Mutational analysis of a nanobody against an ABM domain-containing protein

The target is an ABM domain-containing protein from Chloroflexota, and the sequence used may be a single domain of it. The binder is a 114-residue nanobody (VHH). Every structure and binding outcome described here is computed rather than measured.

Target sequence: MIARIWRGILRVNVSEDYLRHLGESVIPAYRAAEGNQSIHILLDAQGEFVTILLLSFWESRAALEAFRDPHKLASEAATVYEVAAAEKAAGA

Starting nanobody: DVQLQESGGGLVQAGGSLRLSCAASGSISIFFEMGWWRQAPGKEREFVARILGPDYIKLADSVKGRFTISIDSAENTLALQMNRLKPEDTAVYYCFADSERQYWGQGTQVTVSS

Structure prediction before any mutation:
């Protein structure tokens, strides 16, 4: 299992528009992708800024690489991880 | 300490095209918003186009269908393709980027002759 974390920082005054865009256009693209397990939007608002994380889980690196990412710039703002979580241990 | 540098401005006939470029001295991946604003003589600076995040593009109504904004990650540049230019598009065009602070370029003059 592969995790991908994309991180962005927005000013509050544009964050609502961007969150709507994520829900209407971006999240559906992730969910429709073969091998996508889940996609999560995480928010941390501090002062004038909102940090947004897109946390997605994938069956394999190949599935993630085949994904036509609507965040084409996000490939440089994202980090990919192998999941070595207790999920694998609990799966016995 | 990021610096933005515009290029590609100049004089063009009405109906013509120009492509503006904005080079950043640091990685453009740190910016969540990048865009273009313009200022005509005697007017306030006005919004032209922006990209929020990697994919959300918004254009001013006056330029929709004529202008296209894009980012080239390999060249670390923001571009504005301007087609079917009108005399009303004459202005100084400023590159803009925002992350934890706002950055502005020095501006590039675009002049559209009738």
């Amino acid at each position: 299992m592969i995790a991908r974390i994309w991180r962005g920082i927005l000013r509050v005054n544009v964050s609502e528009d961007y969150l709507r865009h994520l829900g209407e256009s971006v999240i559906p693209a992730y969910r429709a992708a073969e091998g996508n397990q889940s996609i999560h939007i995480l928010l941390d608002a501090q002062g004038e800024f909102v940090t947004i994380l897109l946390l997605s889980f994938w069956e394999s690196r190949a599935a993630l690489e085949a994904f036509r990412d609507p965040h084409k710039l996000a490939s440089e703002a994202a980090t990919v991880y192998e999941v070595a979580a207790a999920e694998k241990a609990a799966g016995a | 300490d990021v610096q933005l540098q515009e290029s590609g401005g100049g004089l063009v006939q009405a109906g013509g095209s120009l492509r503006l470029s904005c080079a950043a001295s640091g990685s453009i991946s740190i910016f969540f918003e990048m865009g273009w604003w313009r200022q005509a003589p005697g007017k306030e600076r006005e919004f032209v186009a922006r990209i929020l995040g990697p994919d959300y593009i918004k254009l001013a109504d006056s330029v929709k269908g004529r202008f296209t904004i894009s980012i080239d990650s390999a060249e670390n540049t923001l571009a504005l393709q301007m087609n079917r230019l009108k005399p009303e598009d004459t202005a100084v065009y400023y590159c803009f980027a925002d992350s934890e602070r706002q950055y502005w370029g020095q501006g590039t003059q675009v002049t559209v002759s009738s």

The target site comprises strand residues Trp6 to Arg11 and Phe49, helix residues Asp17, Tyr18, His21, Val26 and Glu76, and loop residues Asn13, Val14, Pro70, His71, Leu73 and Ala74. Both chains are numbered sequentially, without an antibody numbering scheme. Each trial mutates the parent, the best design so far, and is compared with it. The first parent is the starting nanobody, which has no reliable placement on the target.

Trial 1. L52R puts a positive charge in CDR2, replacing a leucine whose contacts cannot yet be assigned. The mutation is predicted to destabilize the complex. The binding mode remains uncertain, so contacts offer no explanation.

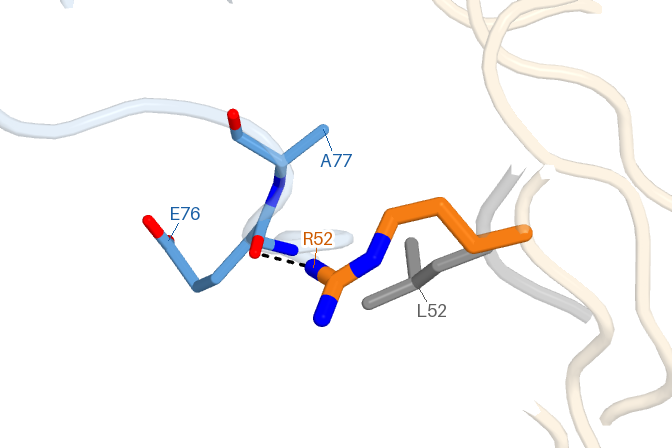
L52R near target Glu76 and Ala77, with the old binder overlaid on the new pose (old side chain gray, new one orange, target residues blue). These views use one predicted model apiece and draw its polar contacts as dashes; some don't hold up in repeat predictions, and the text doesn't count them.

Trial 2. L52F exchanges the same leucine for an aromatic residue. Destabilization is predicted, although the side chain stays hydrophobic. This variant also lacks a dependable pose.

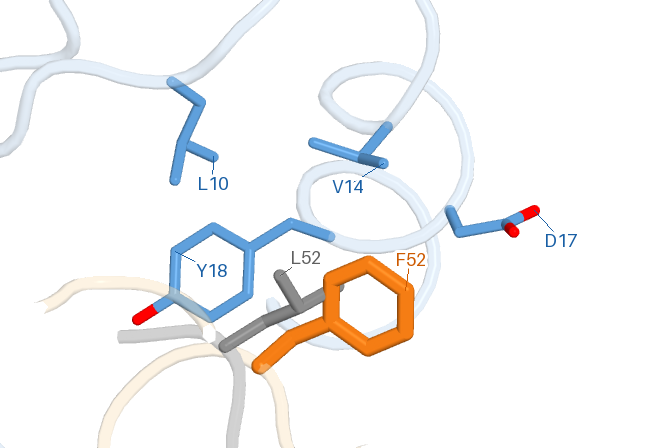
L52F with target Leu10, Val14, Asp17 and Tyr18.

Trial 3. S29Y enlarges a CDR1 serine with no established partner. Predicted stability is about the same, and the parent is retained. The added ring does not settle the nanobody's position.

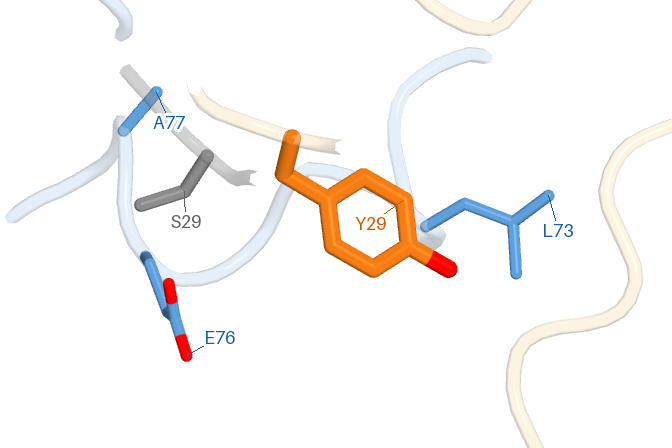
S29Y with target Leu73, Glu76 and Ala77.

Trial 4. L52W places the largest aromatic side chain at binder position 52. It is predicted to destabilize the complex, and the pose stays unresolved. Arginine, phenylalanine and tryptophan are all larger than leucine, which tentatively suggests limited room here.

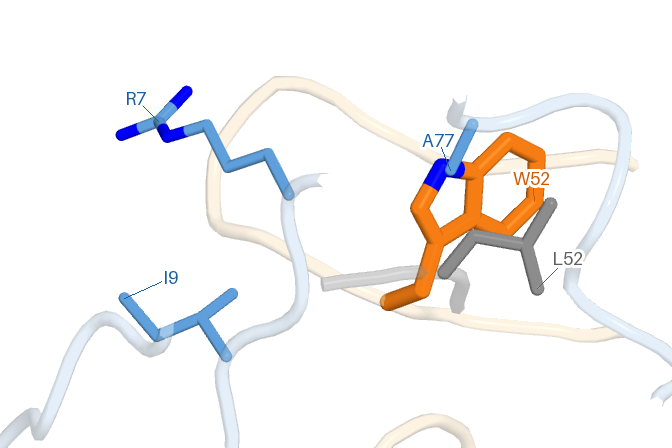
L52W with target Arg7, Ile9 and Ala77, the old binder overlaid on the new pose.

Trial 5. R50H replaces a CDR2 arginine, also without assignable contacts, with a shorter and mostly neutral residue. The mutation is predicted to stabilize the complex, and this design becomes the parent. A credible pose emerges, with His50 grazing target Val14. So light a contact explains little, and removing the arginine's length or charge may matter more.

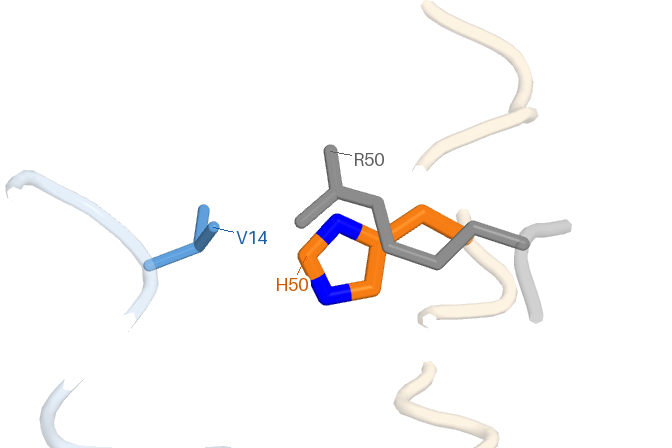
R50H with target Val14.

Trial 6. Y56S removes a CDR2 ring that rests against target Asp17, Tyr18 and His21. The complex is predicted to be greatly destabilized. The pose becomes unreliable, probably because serine is too small to cover this helical surface.

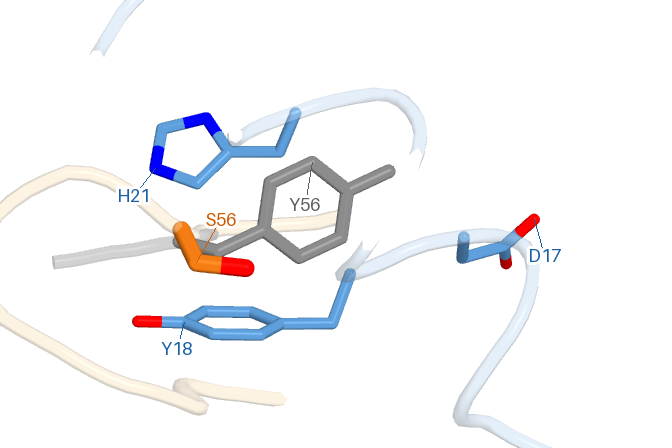
Y56S with target Asp17, Tyr18 and His21, the variant overlaid on the earlier design's pose.

Trial 7. E33Y replaces a CDR1 glutamate that only brushes target Val14. Destabilization is predicted, and the nanobody loses its defined placement. The glutamate's marginal contact does not account for this.

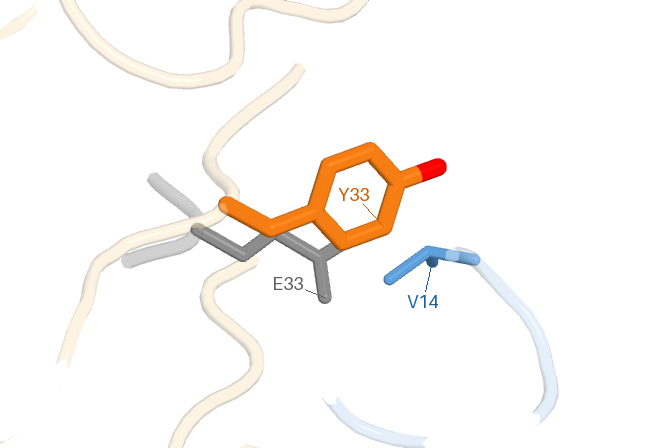
E33Y with target Val14.

Trial 8. Y56L substitutes an aliphatic side chain for the tyrosine lying against target Asp17, Tyr18 and His21. This is predicted to destabilize the complex, though less than serine does. No dependable pose remains. Hydrophobic bulk may recover part of what the flat ring provides.

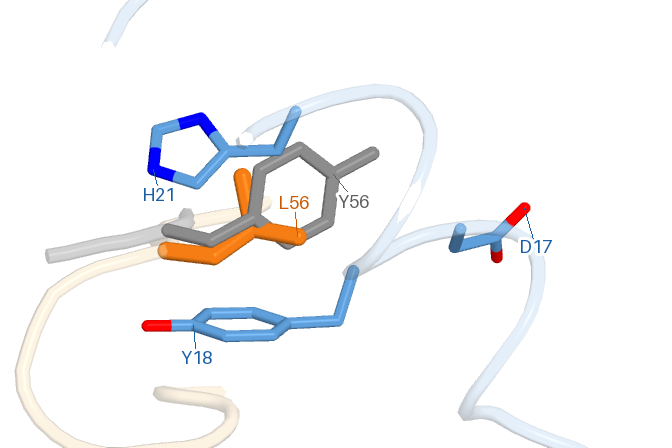
Y56L with target Asp17, Tyr18 and His21.

Trial 9. Y56F keeps the ring that meets those helix residues and deletes only its hydroxyl. The predicted effect is destabilizing, and the pose is uncertain. The three substitutions together suggest that both ring and hydroxyl suit this partly polar patch, although no specific hydrogen bond is identified.

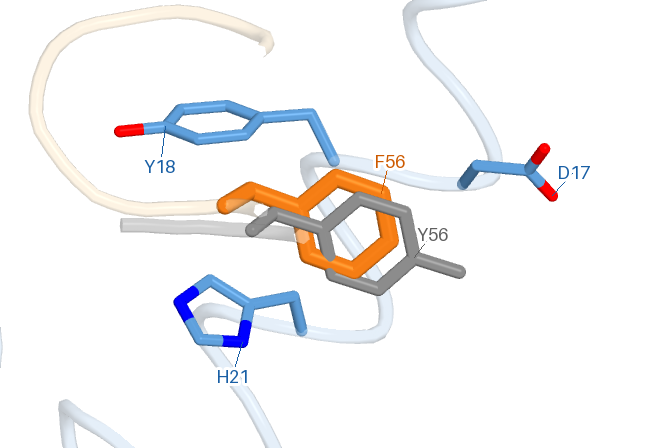
Y56F with target Asp17, Tyr18 and His21.

Trial 10. Y56F+D98G combines that hydroxyl deletion with removal of a CDR3 aspartate that forms a salt bridge to target Arg11. The pair is predicted to destabilize the complex, and no reliable placement is found. Glycine cannot form the bridge, but Y56F is unfavorable alone, so the cost of D98G is unclear.

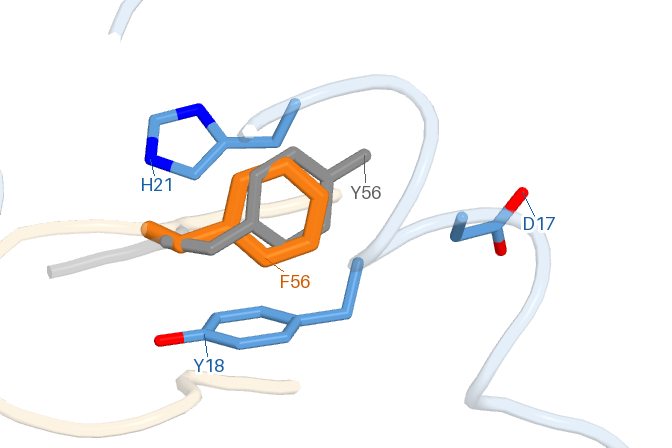
Y56F with target Asp17, Tyr18 and His21.

Trial 11. P54W replaces a CDR2 proline that contacts target Leu73. Stabilization is predicted, and the mutation is carried forward. Trp54 reaches target Lys72, Leu73 and Glu76. Binder Gly53 gains a backbone hydrogen bond with target Leu73, while binder Asp55 and Glu100 gain contacts with target Pro70 and Ile9, respectively. Asp55 leaves target Tyr18, the salt bridge from binder Lys58 to target Asp17 opens, and Glu100 loses a backbone hydrogen bond with target Arg11. Broader coverage by the indole, perhaps with a freer backbone, appears to outweigh these losses.

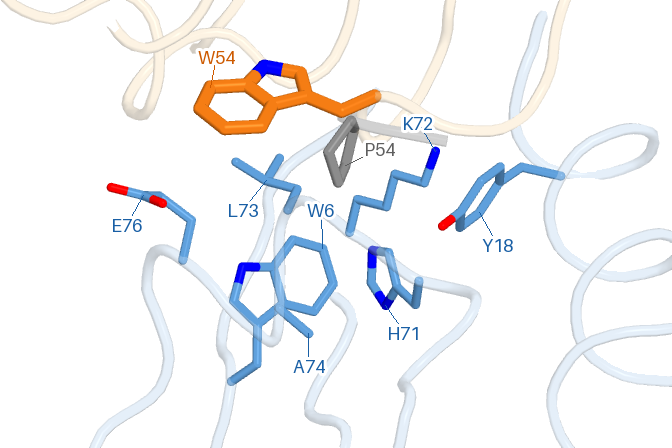
P54W with target Trp6, Tyr18, His71 to Ala74 and Glu76.

Trial 12. R101Q neutralizes a CDR3 arginine in marginal contact with target Arg11. Predicted stability is essentially unchanged, and the parent is kept. Gln101 is equally peripheral, which may be why removing the charge matters little.

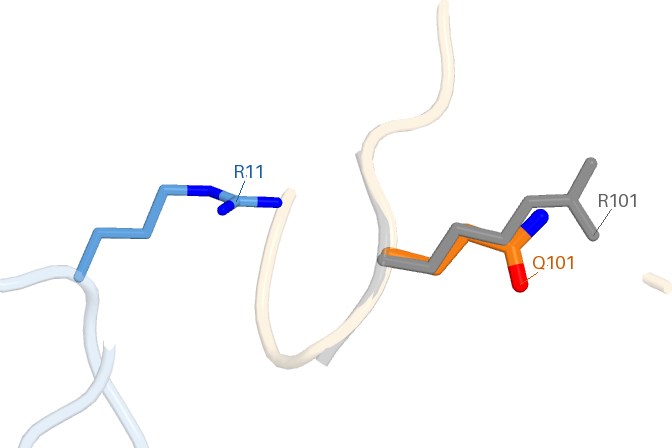
R101Q with target Arg11.

Trial 13. G53L+Q102Y alters the CDR2 glycine whose backbone bonds to target Leu73 and a CDR3 glutamine that skims target Arg11. Together they are predicted to stabilize the complex, giving a new parent. Leu53 trades the backbone bond for contacts with target Trp6, Gly8, Leu10 and Tyr18, while Tyr102 lies against Arg11 and hydrogen-bonds to it. Binder Phe32 shifts from target Trp6 and Tyr18 to Ile9 and Phe49, binder His50 closes on target Val14, and binder Trp54 leaves target Lys72. Filling a hydrophobic patch and engaging the arginine are both plausible causes, and neither mutation is tested alone.

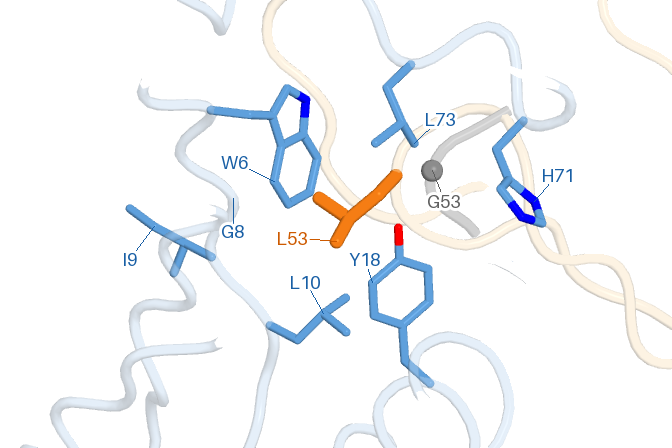
G53L with target Trp6, Gly8 to Leu10, Tyr18, His71 and Leu73.

Trial 14. L53F+D55F changes the leucine in that patch and a CDR2 aspartate that hydrogen-bonds to target His21 and His71. A large destabilization is predicted. Phe53 keeps the leucine's partners and adds target Ile9. Phe55 touches target Tyr18, His71 and Leu73 but cannot make the hydrogen bonds, and binder Tyr56 loses target Asp17. Crowding, lost polar pairing or both may be responsible.

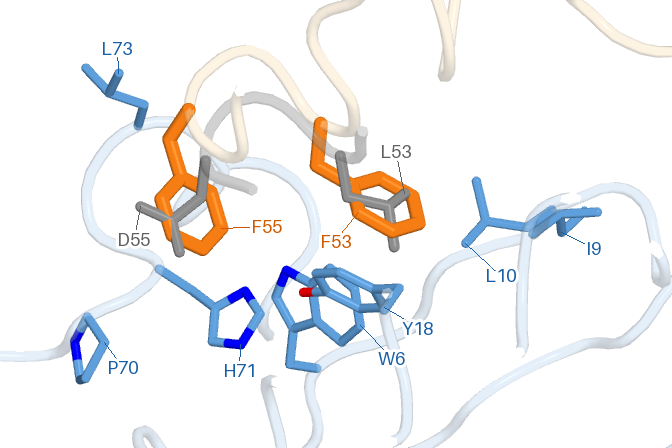
L53F+D55F with target Trp6, Ile9, Leu10, Tyr18, Pro70, His71 and Leu73.

Trial 15. L53I replaces the leucine contacting target Trp6, Gly8, Leu10 and Tyr18 with its isomer. The mutation is predicted to destabilize the complex strongly. Ile53 loses Gly8 and picks up target Leu73. Because size and hydrophobicity are conserved, shape is the likely cause: isoleucine branches nearer the backbone and may not reach the strand as well.

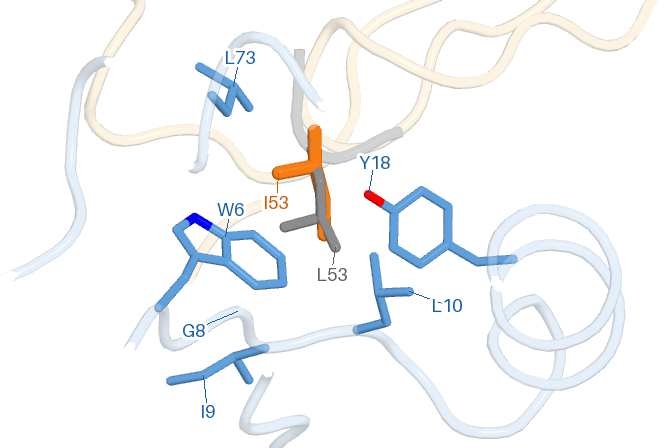
L53I with target Trp6, Gly8 to Leu10, Tyr18 and Leu73.

Trial 16. E100F makes an aromatic residue of a CDR3 glutamate that touches target Phe49. The complex is predicted to be far less stable. The nanobody adopts a different pose, with Phe100 against target Trp6, Tyr18, Val26, Ile52 and Leu54 and its backbone bonded to target Tyr30. The ring seems to compete for the hydrophobic surface otherwise occupied by CDR2.

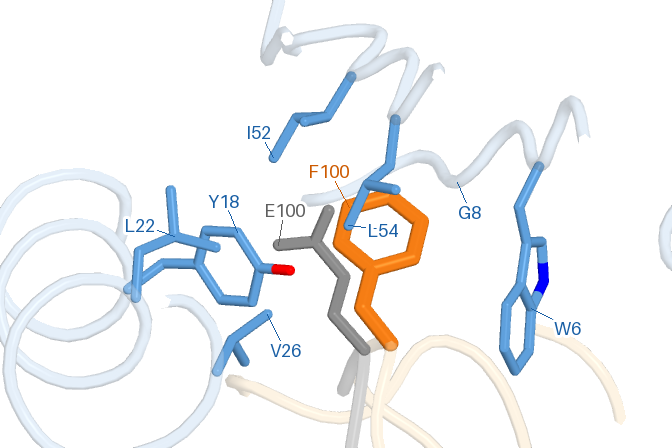
E100F with target Trp6, Gly8, Tyr18, Leu22, Val26, Ile52 and Leu54, the old binder overlaid on the new pose.

Trial 17. S29L+E100R replaces a CDR1 serine with no consistent target contact and reverses the charge of the glutamate beside target Phe49. The combination is predicted to stabilize the complex and is kept. Leu29 just reaches target Glu76. Arg100 lies along target Ile9 and Phe49 and forms a backbone hydrogen bond with target Arg11, despite a like charge nearby on target Arg7. Its long aliphatic stem may suit these strands, but the two mutations' effects cannot be separated.

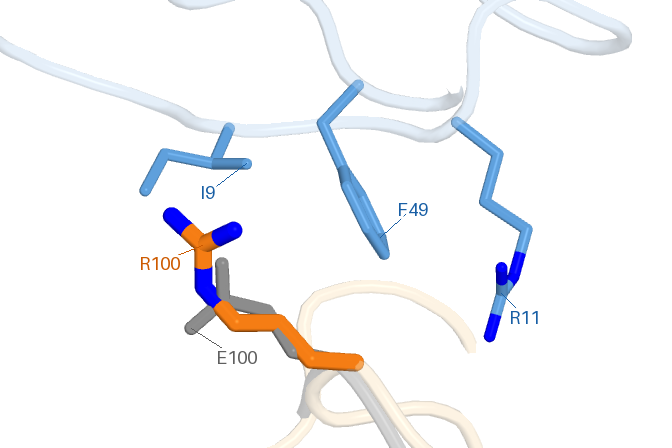
E100R with target Ile9, Arg11 and Phe49.

The best design overall carries S29L+R50H+G53L+P54W+E100R+Q102Y. It is predicted to form a far more stable complex than the starting nanobody, with a confidently modelled interface.

Final nanobody: DVQLQESGGGLVQAGGSLRLSCAASGSILIFFEMGWWRQAPGKEREFVAHILLWDYIKLADSVKGRFTISIDSAENTLALQMNRLKPEDTAVYYCFADSRRYYWGQGTQVTVSS

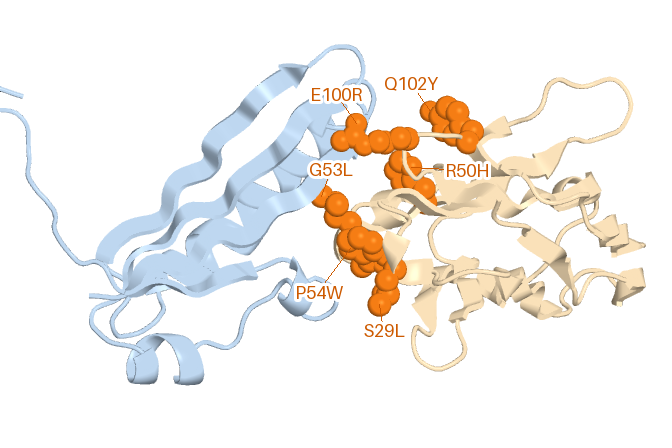
The whole final complex, with the target pale blue, the binder pale orange and side chains that differ from the start as orange spheres.

The predictions favor a hydrophobic center supplied largely by CDR2. Binder Leu53 fits against target Trp6, Gly8, Leu10 and Tyr18, and binder Leu52 meets target Leu10, Val14 and Tyr18. On the flanks, binder Trp54 covers target Leu73 and Ala74, and binder Phe32 covers target Ile9, Leu10 and Phe49.

Polar groups surround this center. Binder Tyr56 rests on the target helix, binder Asp55 hydrogen-bonds to target Tyr18, His21 and His71, and binder Lys58 again pairs with target Asp17. Target Arg11 takes a salt bridge from binder Asp98 and hydrogen bonds from binder Tyr102 and the backbone of Arg100, whose long side chain follows the strands. Phe32, Asp55, Lys58 and Asp98 are never varied alone, so their roles are inferred from contacts.

In the binder, the predictions favor histidine over arginine at 50 and keeping glutamate at 33 rather than tyrosine. They argue against larger residues at 52, isoleucine at 53, phenylalanines at 53 and 55 together, trimming Tyr56, and phenylalanine at 100. Overall, they favor closely fitting hydrophobic side chains with the polar partners around them preserved.